# Substitutions in a nanobody against a Cry22Aa Ig-like domain-containing protein

The target is the pesticidal crystal protein Cry22Aa Ig-like domain-containing protein from Flavobacteriaceae.

Target sequence: MNLLKHKIMKKFIYKIIPVIAISLLWSCTQDLDTEGISRITTYNEIELVGDENYIVDQGTAYTEPGALAYEGETDVSDQVVIKESIDVNTPGYYPVSYYIENVDGFGKTITRNVYVLPGDRSKSDVYAGTYTGEVSNGTFPDATIITHLGDGLYYADDFIGARYRIGSGYGAAYMIPAYFYVTGDGLSYAALLTDSPWGPWEVVSPTLTGTTFSHNLKQGTFSTPVKLIKQ

Starting nanobody, numbered sequentially along the chain: EVQLVESGGGLVQPGRSLTLSCAASGFSISTYVTGWYRQAPGKQRELVAAIYQQYTNYADSVKGRFTISRDNAKNSIYLQMNSLRPEDTALYYCAALNLEDPKDDYWGQGTQVTVSS

This is the structural model for those sequences.
């Protein structure tokens, strides 16, 4: 199998960039033994079944799609350990981890991003596009790209309107990715997940006027205004 | 005098480990995002790892292999680099970046890490 249609490699080209908000310290029980050193180690391949970004309507059941795992050509999917703590009644981001360990004790973890979203939400494509950022240290064209990931889940690559990427000159590593939903009336929005080298950011006073997003981003005691204007 | 001074770079074989250290003087690192950046020949400088309060951030290429830590009492940050690969070869910089104004940023001179093949 040329790595085979099972494809950890073929379809997961960094479109998962924002996934890594997870500071989950998985504690490896390091039962690695020296026998693995004296033989060829076969590492596990593991792949999600179903969508990597999985949406649950608030108050409805979550049905775990599962994962496929192989150790070489041997199907070991029944050995995948799944850890989840999804509260379907509370809108939010709920990572689900899938862990498998080979016979030599080497483990691999992948994550499904589960989003619980309000039933009364916008699913409009009107919010997708390229945005100008008006922020405290400048006005920056092409600051933010918003993508509709489907079913009312949206992704912004830089929810701070290029304040750090361009304004401070730090480059793309200091963009603030955000996953969010828009309220059904189109007047507000809420972040489900943010990420950055400074940790998560709080979205404060979110106001949506047509396609113009206005909020403050807060990190600790620092708060800065952001306006994203669709181009 | 404000300084960030890196140490601990060197030549190592693939699969081995190094620990980088960065000592700050003339300012306190506790209010900065502090971290490690690297620049390989012909490439742009990229974030390797950053730490702010309890939060850490890692480049995808180093997750699970590198660990950043900070000791505010020693005014220092560290990068534990395990399972080194030839593609980790670069000049490694320590930096302290300000949330509000980049004019208050500080950068070290860098320490070379070479992973021989």
């Amino acid at each position: 199998m040329n790595l085979l249609k099972h494809k950890i490699m073929k379809k997961f080209i960094y479109k998962i960039i924002p996934v890594i908000a997870i500071s989950l310290l998985w504690s490896c029980t390091q039962d690695l033994d020296t026998e693995g050193i004296s033989r060829i180690t076969t590492y596990n391949e593991i792949e999600l079944v179903g969508d990597e970004n999985y949406i649950v309507d608030q108050g409805t059941a979550y049905t775990e799609p599962g994962a496929l795992a192989y150790e070489g050509e041997t199907d070991v999917s029944d050995q995948v350990v799944i850890k989840e703590s999804i509260d379907v009644n509370t809108p939010g981001y709920y990572p689900v981890s899938y862990y498998i360990e080979n016979v030599d004790g080497f483990g691999k973890t992948i994550t499904r991003n589960v989003y619980v979203l309000p039933g009364d939400r916008s699913k409009s494509d009107v919010y997708a596009g390229t945005y100008t950022g008006e922020v405290s240290n400048g006005t920056f064209p092409d600051a933010t790209i918003i993508t509709h990931l489907g079913d009312g889940l949206y992704y912004a690559d830089d929810f701070i309107g290029a304040r750090y990427r361009i304004g401070s000159g730090y480059g793309a590593a200091y963009m603030i990715p955000a996953y969010f939903y828009v309220t059904g009336d189109g007047l507000s929005y809420a972040a489900l997940l943010t990420d950055s080298p400074w940790g998560p950011w709080e979205v404060v006073s979110p106001t949506l006027t047509g396609t113009t997003f206005s909020h403050n981003l807060k990190q600790g005691t620092f708060s800065t205004p952001v306006k994203l204007i669709k181009q | 005098e404000v300084q960030l001074v890196e140490s601990g770079g060197g030549l190592v074989q693939p699969g081995r480990s190094l620990t980088l250290s960065c000592a700050a003087s003339g300012f306190s690192i506790s209010t900065y995002v502090t971290g490690w950046y690297r620049q390989a020949p012909g490439k742009q400088r990229e974030l390797v790892a950053a730490i702010y309060q309890q939060y850490t951030n890692y480049a995808d290429s180093v997750k699970g292999r590198f660990t950043i830590s900070r000791d505010n009492a020693k005014n220092s940050i560290y990068l534990q680099m395990n399972s080194l690969r030839p593609e980790d070869t670069a000049l490694y910089y320590c930096a302290a970046l300000n949330l509000e104004d980049p004019k208050d940023d500080y950068w070290g001179q860098g320490t070379q890490v070479t992973v021989s093949s």

All structures and binding effects here are computed predictions, not measurements.

## 1. Variant L99D

Problem: Binder L99, in CDR3, rests against target W198 and W201, and its backbone hydrogen-bonds to R163 and Y164. Does L99D improve complementarity?

Solution: No, predicted binding worsens sharply, and no reliable complex emerges. Burying a charge among aromatic rings is probably too costly. The starting design remains the parent sequence.

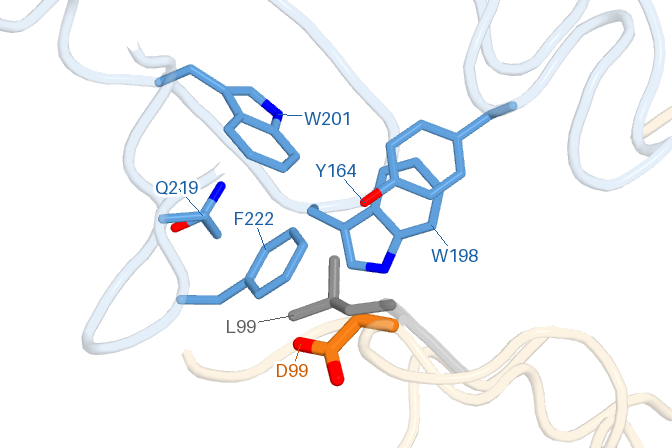
L99D is overlaid on the earlier pose, with the old side chain gray, the new one orange, and target Y164, W198, W201, Q219 and F222 blue. Dashes in these pictures mark polar contacts in a single prediction; the description keeps to bonds found in a majority of the models.

## 2. Variant Y52T

Problem: Binder Y52, in CDR2, lies against target W198 and Q219. Is Y52T likely to hurt the interaction?

Solution: Yes, it likely hurts a great deal, so Y52 stays. The binding geometry becomes uncertain, perhaps because threonine is too short to replace the ring against W198.

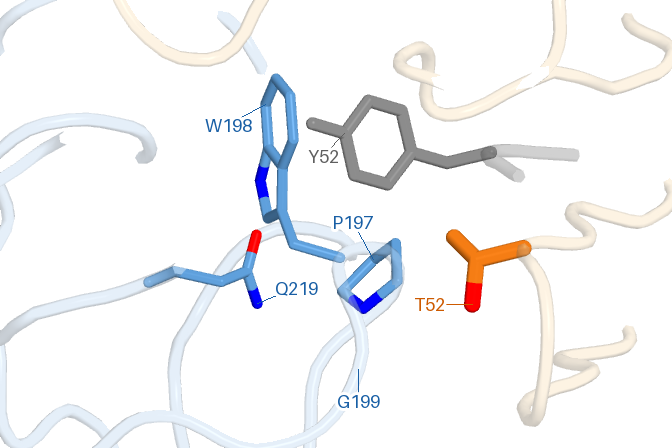
Y52T is shown with target P197, W198, G199 and Q219.

## 3. Variant Y55R

Problem: Binder Y55, in CDR2, covers target loop residues W198, G199 and P200. Does Y55R weaken or strengthen binding?

Solution: Neither; predicted binding is steady, and the parent sequence stands. The nanobody shifts, with R55 touching target G199 and forming a salt bridge to D195. That charge pair may offset the lost ring contacts.

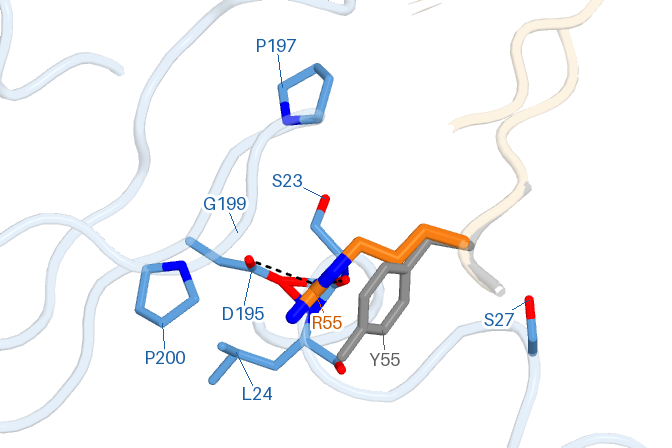
Y55R is shown with target D195, P197, G199 and P200, the old binder overlaid on the new pose.

## 4. Variant Y55I/L99V

Problem: Binder Y55 lines target W198 to P200, while L99 meets target R163, Y164, W198 and W201. For someone deciding what to order, does Y55I/L99V bind better or worse than the parent sequence?

Solution: Worse; predicted binding drops steeply, and the pair is discarded. No dependable pose remains. Smaller, beta-branched side chains may fit this aromatic surface poorly, though either substitution could be responsible.

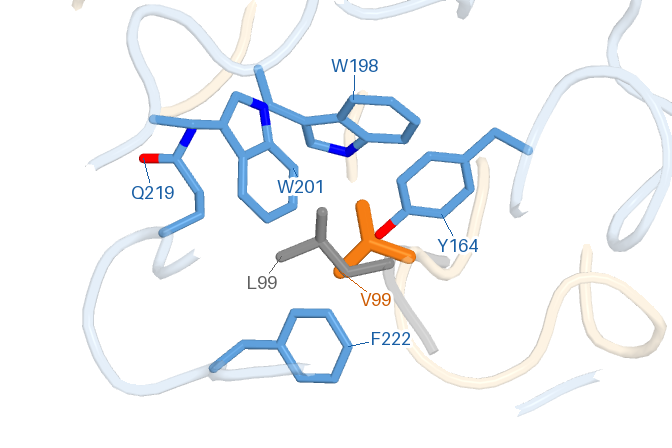
L99V is overlaid on the earlier pose beside target Y164, W198 and W201.

## 5. Variant L97F/D105V

Problem: In CDR3, binder L97 touches target Y170 and Y174, while D105 contacts and hydrogen-bonds to Y170. Does L97F/D105V improve the fit?

Solution: No, computed binding is far worse, and neither substitution is kept. The nanobody cannot be placed reliably. Phenylalanine may crowd the tyrosines, and valine's side chain cannot hydrogen-bond, but these effects are not separated.

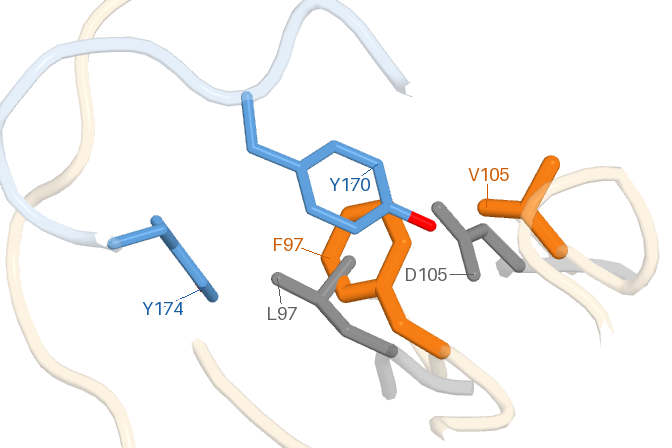
L97F/D105V is shown with target Y170 and Y174.

## 6. Variant V33A/Y52W

Problem: Binder V33, in CDR1, touches target P197 and W198, and Y52 meets target W198 and Q219. Could you tell me whether V33A/Y52W is likely to hurt?

Solution: No, it is expected to help, and this becomes the parent sequence. W52 lies against target W198 and hydrogen-bonds to Q219, while A33 only grazes target Y174. The smaller alanine may make room for the larger ring, though neither substitution is tested alone.

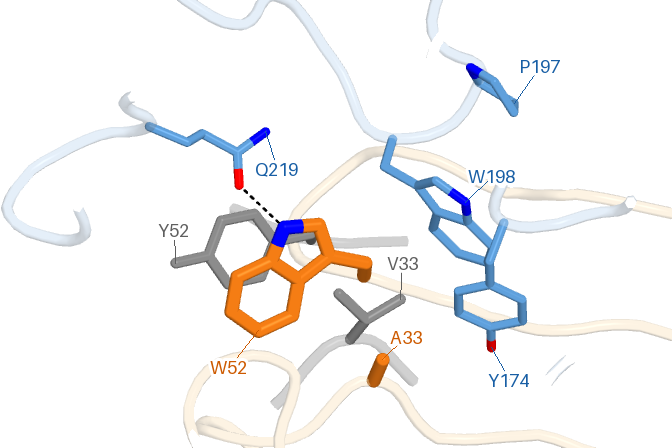
V33A/Y52W is shown with target Y174, P197, W198 and Q219.

## 7. Variant W52L/Y55T

Problem: Binder W52 and Y55 both contact target W198, with W52 also bonding to Q219 and Y55 reaching G199 and P200. Does W52L/Y55T weaken or strengthen binding?

Solution: It greatly weakens predicted binding and is set aside. No convincing complex forms. Removing both CDR2 rings probably leaves W198 poorly covered, consistent with Y52T.

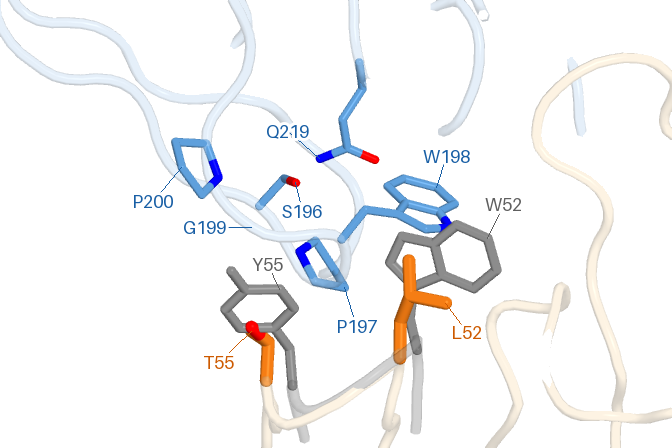
W52L/Y55T is shown with target S196 through P200 and Q219.

## 8. Variant P102S

Problem: Binder P102, in CDR3, sits against target S168. Would P102S bind better or worse than the parent sequence?

Solution: Better; predicted binding improves, and S102 is carried forward. Serine keeps the S168 contact. The backbone of binder N98 regains a hydrogen bond to target Y170 that V33A/Y52W had removed, while binder Y37 loses one to Y174. Releasing proline's constraint may let CDR3 settle more comfortably.

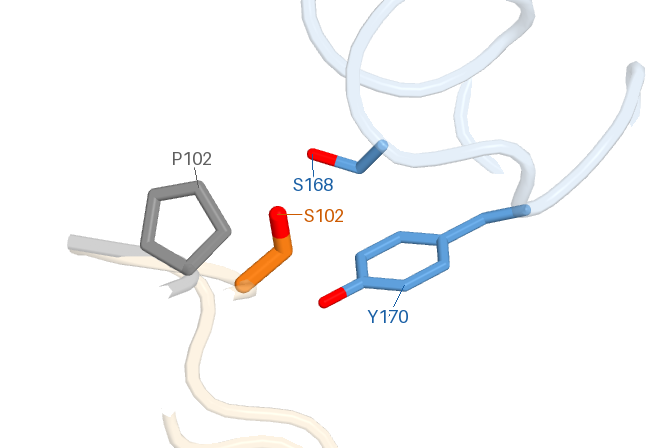
P102S is shown with target S168 and Y170.

## 9. Variant T34V/N57K

Problem: Binder T34, in CDR1, has no consistent target contact, while N57, in CDR2, touches target P197 and W198. Does T34V/N57K improve complementarity?

Solution: No, modelled binding is essentially unchanged, and the parent sequence stays. V34 also lacks a consistent contact, and K57 touches the same residues as N57. Lysine's charge apparently finds no partner there.

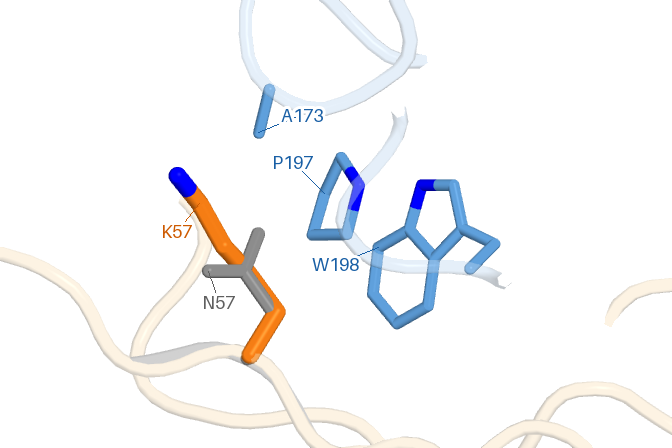
N57K is shown with target A173, P197 and W198.

## 10. Variant D105F

Problem: Binder D105 leans on target Y170 and hydrogen-bonds to it. Is D105F likely to harm the interaction?

Solution: Yes, the predicted harm is large, so D105 stays. The variant has no trustworthy pose. Together with L97F/D105V, this suggests that Y170 needs a polar partner here more than added hydrophobic surface.

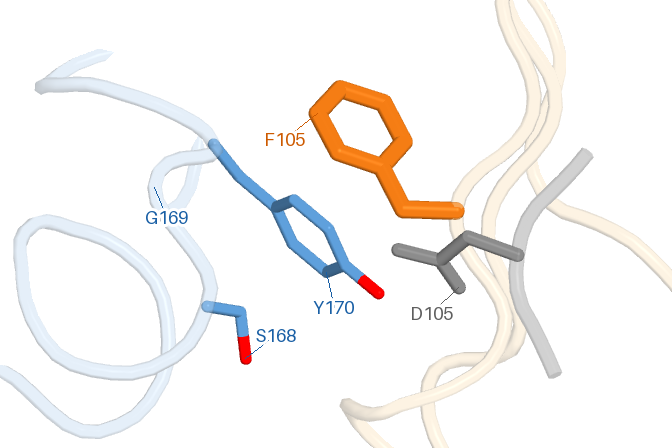
D105F is shown with target S168, G169 and Y170.

## 11. Variant N98F

Problem: Binder N98, in CDR3, hydrogen-bonds through its backbone to target Y170. Does N98F weaken or strengthen binding?

Solution: It severely weakens computed binding and is rejected. F98 only brushes Y170. Binder L99 loses contact with target Y170, E100 loses its backbone bond to target R163, and S102 leaves target S168. The bulky ring may distort the whole loop.

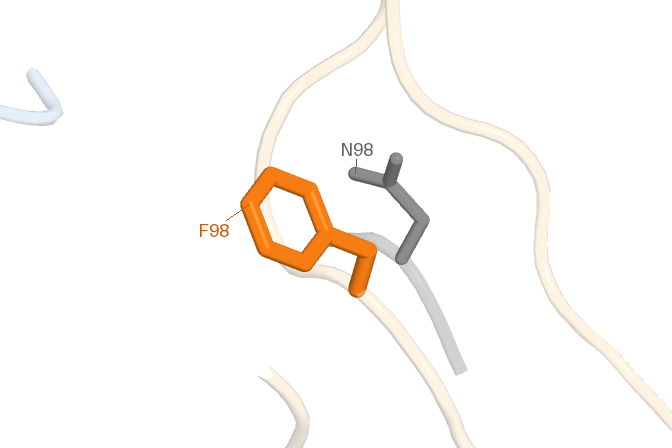
N98F is shown with no target residue close enough to draw.

## 12. Variant L99F/E100A

Problem: Binder L99 now nestles among target Y164, Y170 and Y174, and E100 touches target F222. Their backbones bond to Y164 and R163, respectively. If I order L99F/E100A, should I expect better or worse binding?

Solution: Neither; predicted binding is about the same, so the parent sequence is retained. F99 keeps leucine's contacts, adding target W198 and a backbone bond to R163, while A100 preserves glutamate's contacts. The pocket seems to accept a larger hydrophobic residue, and the charge at 100 looks dispensable in this pairing.

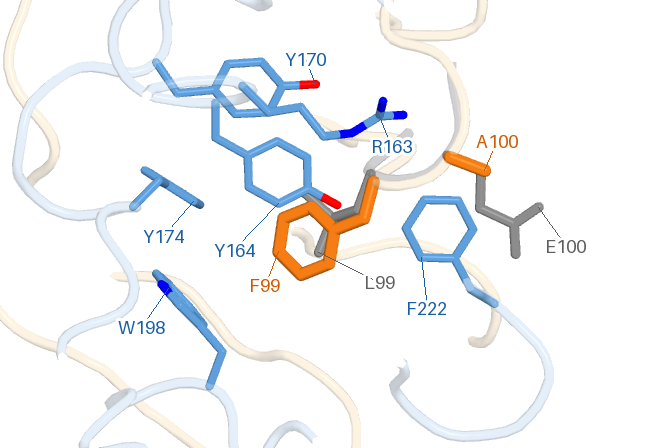
L99F/E100A is shown with target R163, Y164, Y170, Y174, W198 and F222.

## 13. Variant A33N/W52Y

Problem: Binder A33 scarcely reaches target Y174, while W52 contacts target W198 and hydrogen-bonds to Q219. Does A33N/W52Y improve complementarity?

Solution: Yes, predicted binding improves, making this the parent sequence. N33 rests against Y174 and hydrogen-bonds to it, while Y52 keeps W198 but gives up Q219. The amide's pairing with tyrosine may outweigh that loss, although its contribution is not isolated.

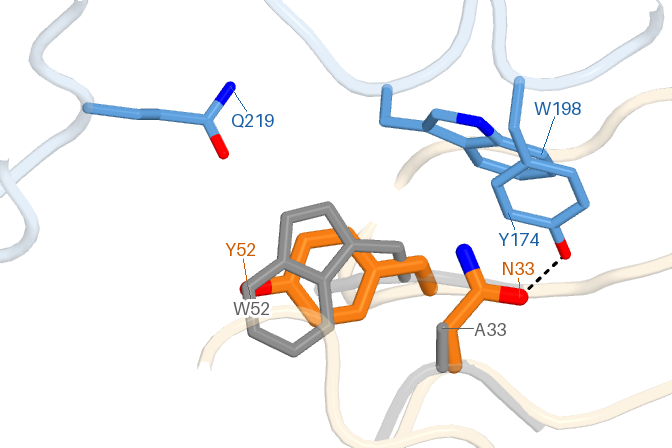
A33N/W52Y is shown with target Y174, W198 and Q219.

## 14. Variant Y52W/N57P

Problem: Binder Y52 touches target W198, and N57 touches target P197 and W198. Would you expect Y52W/N57P to hurt the interaction?

Solution: No, the modelled interaction stays about the same, and the pair is not adopted. W52 restores the hydrogen bond to Q219, and P57 keeps asparagine's contacts. Binder Y37 moves its hydrogen bond from target Y170 to Y174. The contacts do not explain why the added bond brings no gain.

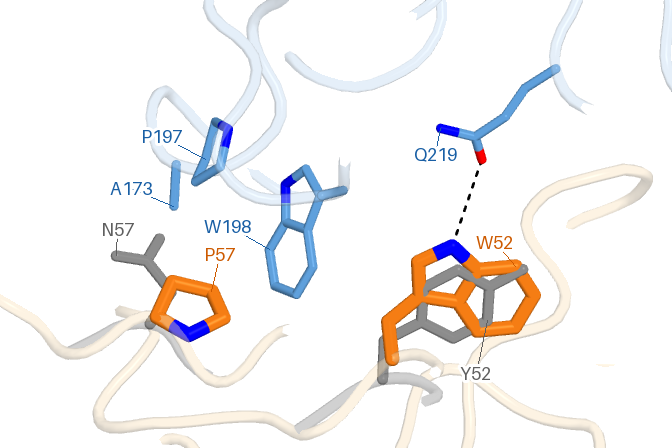
Y52W/N57P is shown with target A173, P197, W198 and Q219.

## What this target wants from a binder

The best design is variant 13, which is predicted to bind far better than the start and has a confidently modelled interface. It descends through V33A/Y52W, P102S and A33N/W52Y, for a net change of V33N/P102S.

Final sequence: EVQLVESGGGLVQPGRSLTLSCAASGFSISTYNTGWYRQAPGKQRELVAAIYQQYTNYADSVKGRFTISRDNAKNSIYLQMNSLRPEDTALYYCAALNLEDSKDDYWGQGTQVTVSS

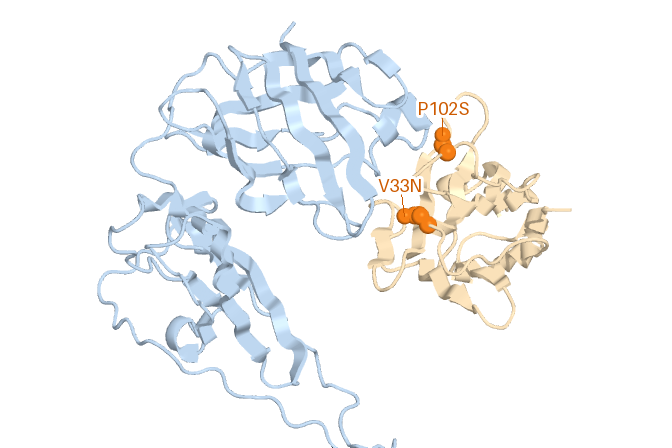
The final complex shows the target in pale blue and the binder in pale orange, with the V33N/P102S side chains as orange spheres.

The predictions favor a binder that covers the target's aromatic loop residues and offers hydrogen bonds to its tyrosines. Binder A50, Y52, Y55 and N57 surround target W198. Position 52 does best with an aromatic ring, either tyrosine or tryptophan. Position 55 tolerates arginine, and 57 accepts lysine or proline in the pairs tested.

Around target Y164, Y170 and Y174, the predictions favor leucine at binder position 97 and leucine or phenylalanine at 99, bordered by polar N33 and D105 and supported by framework Y37 and L47. The backbone of binder residues 98 to 100 bonds to target Y170, Y164 and R163, so loop shape probably matters, with asparagine preferred at 98 and serine over proline at 102.

The predictions argue against aspartate at 99, a small side chain at 52, and phenylalanine at 98 or 105. Y55I/L99V, L97F/D105V and W52L/Y55T are also disfavored, though only tested as pairs.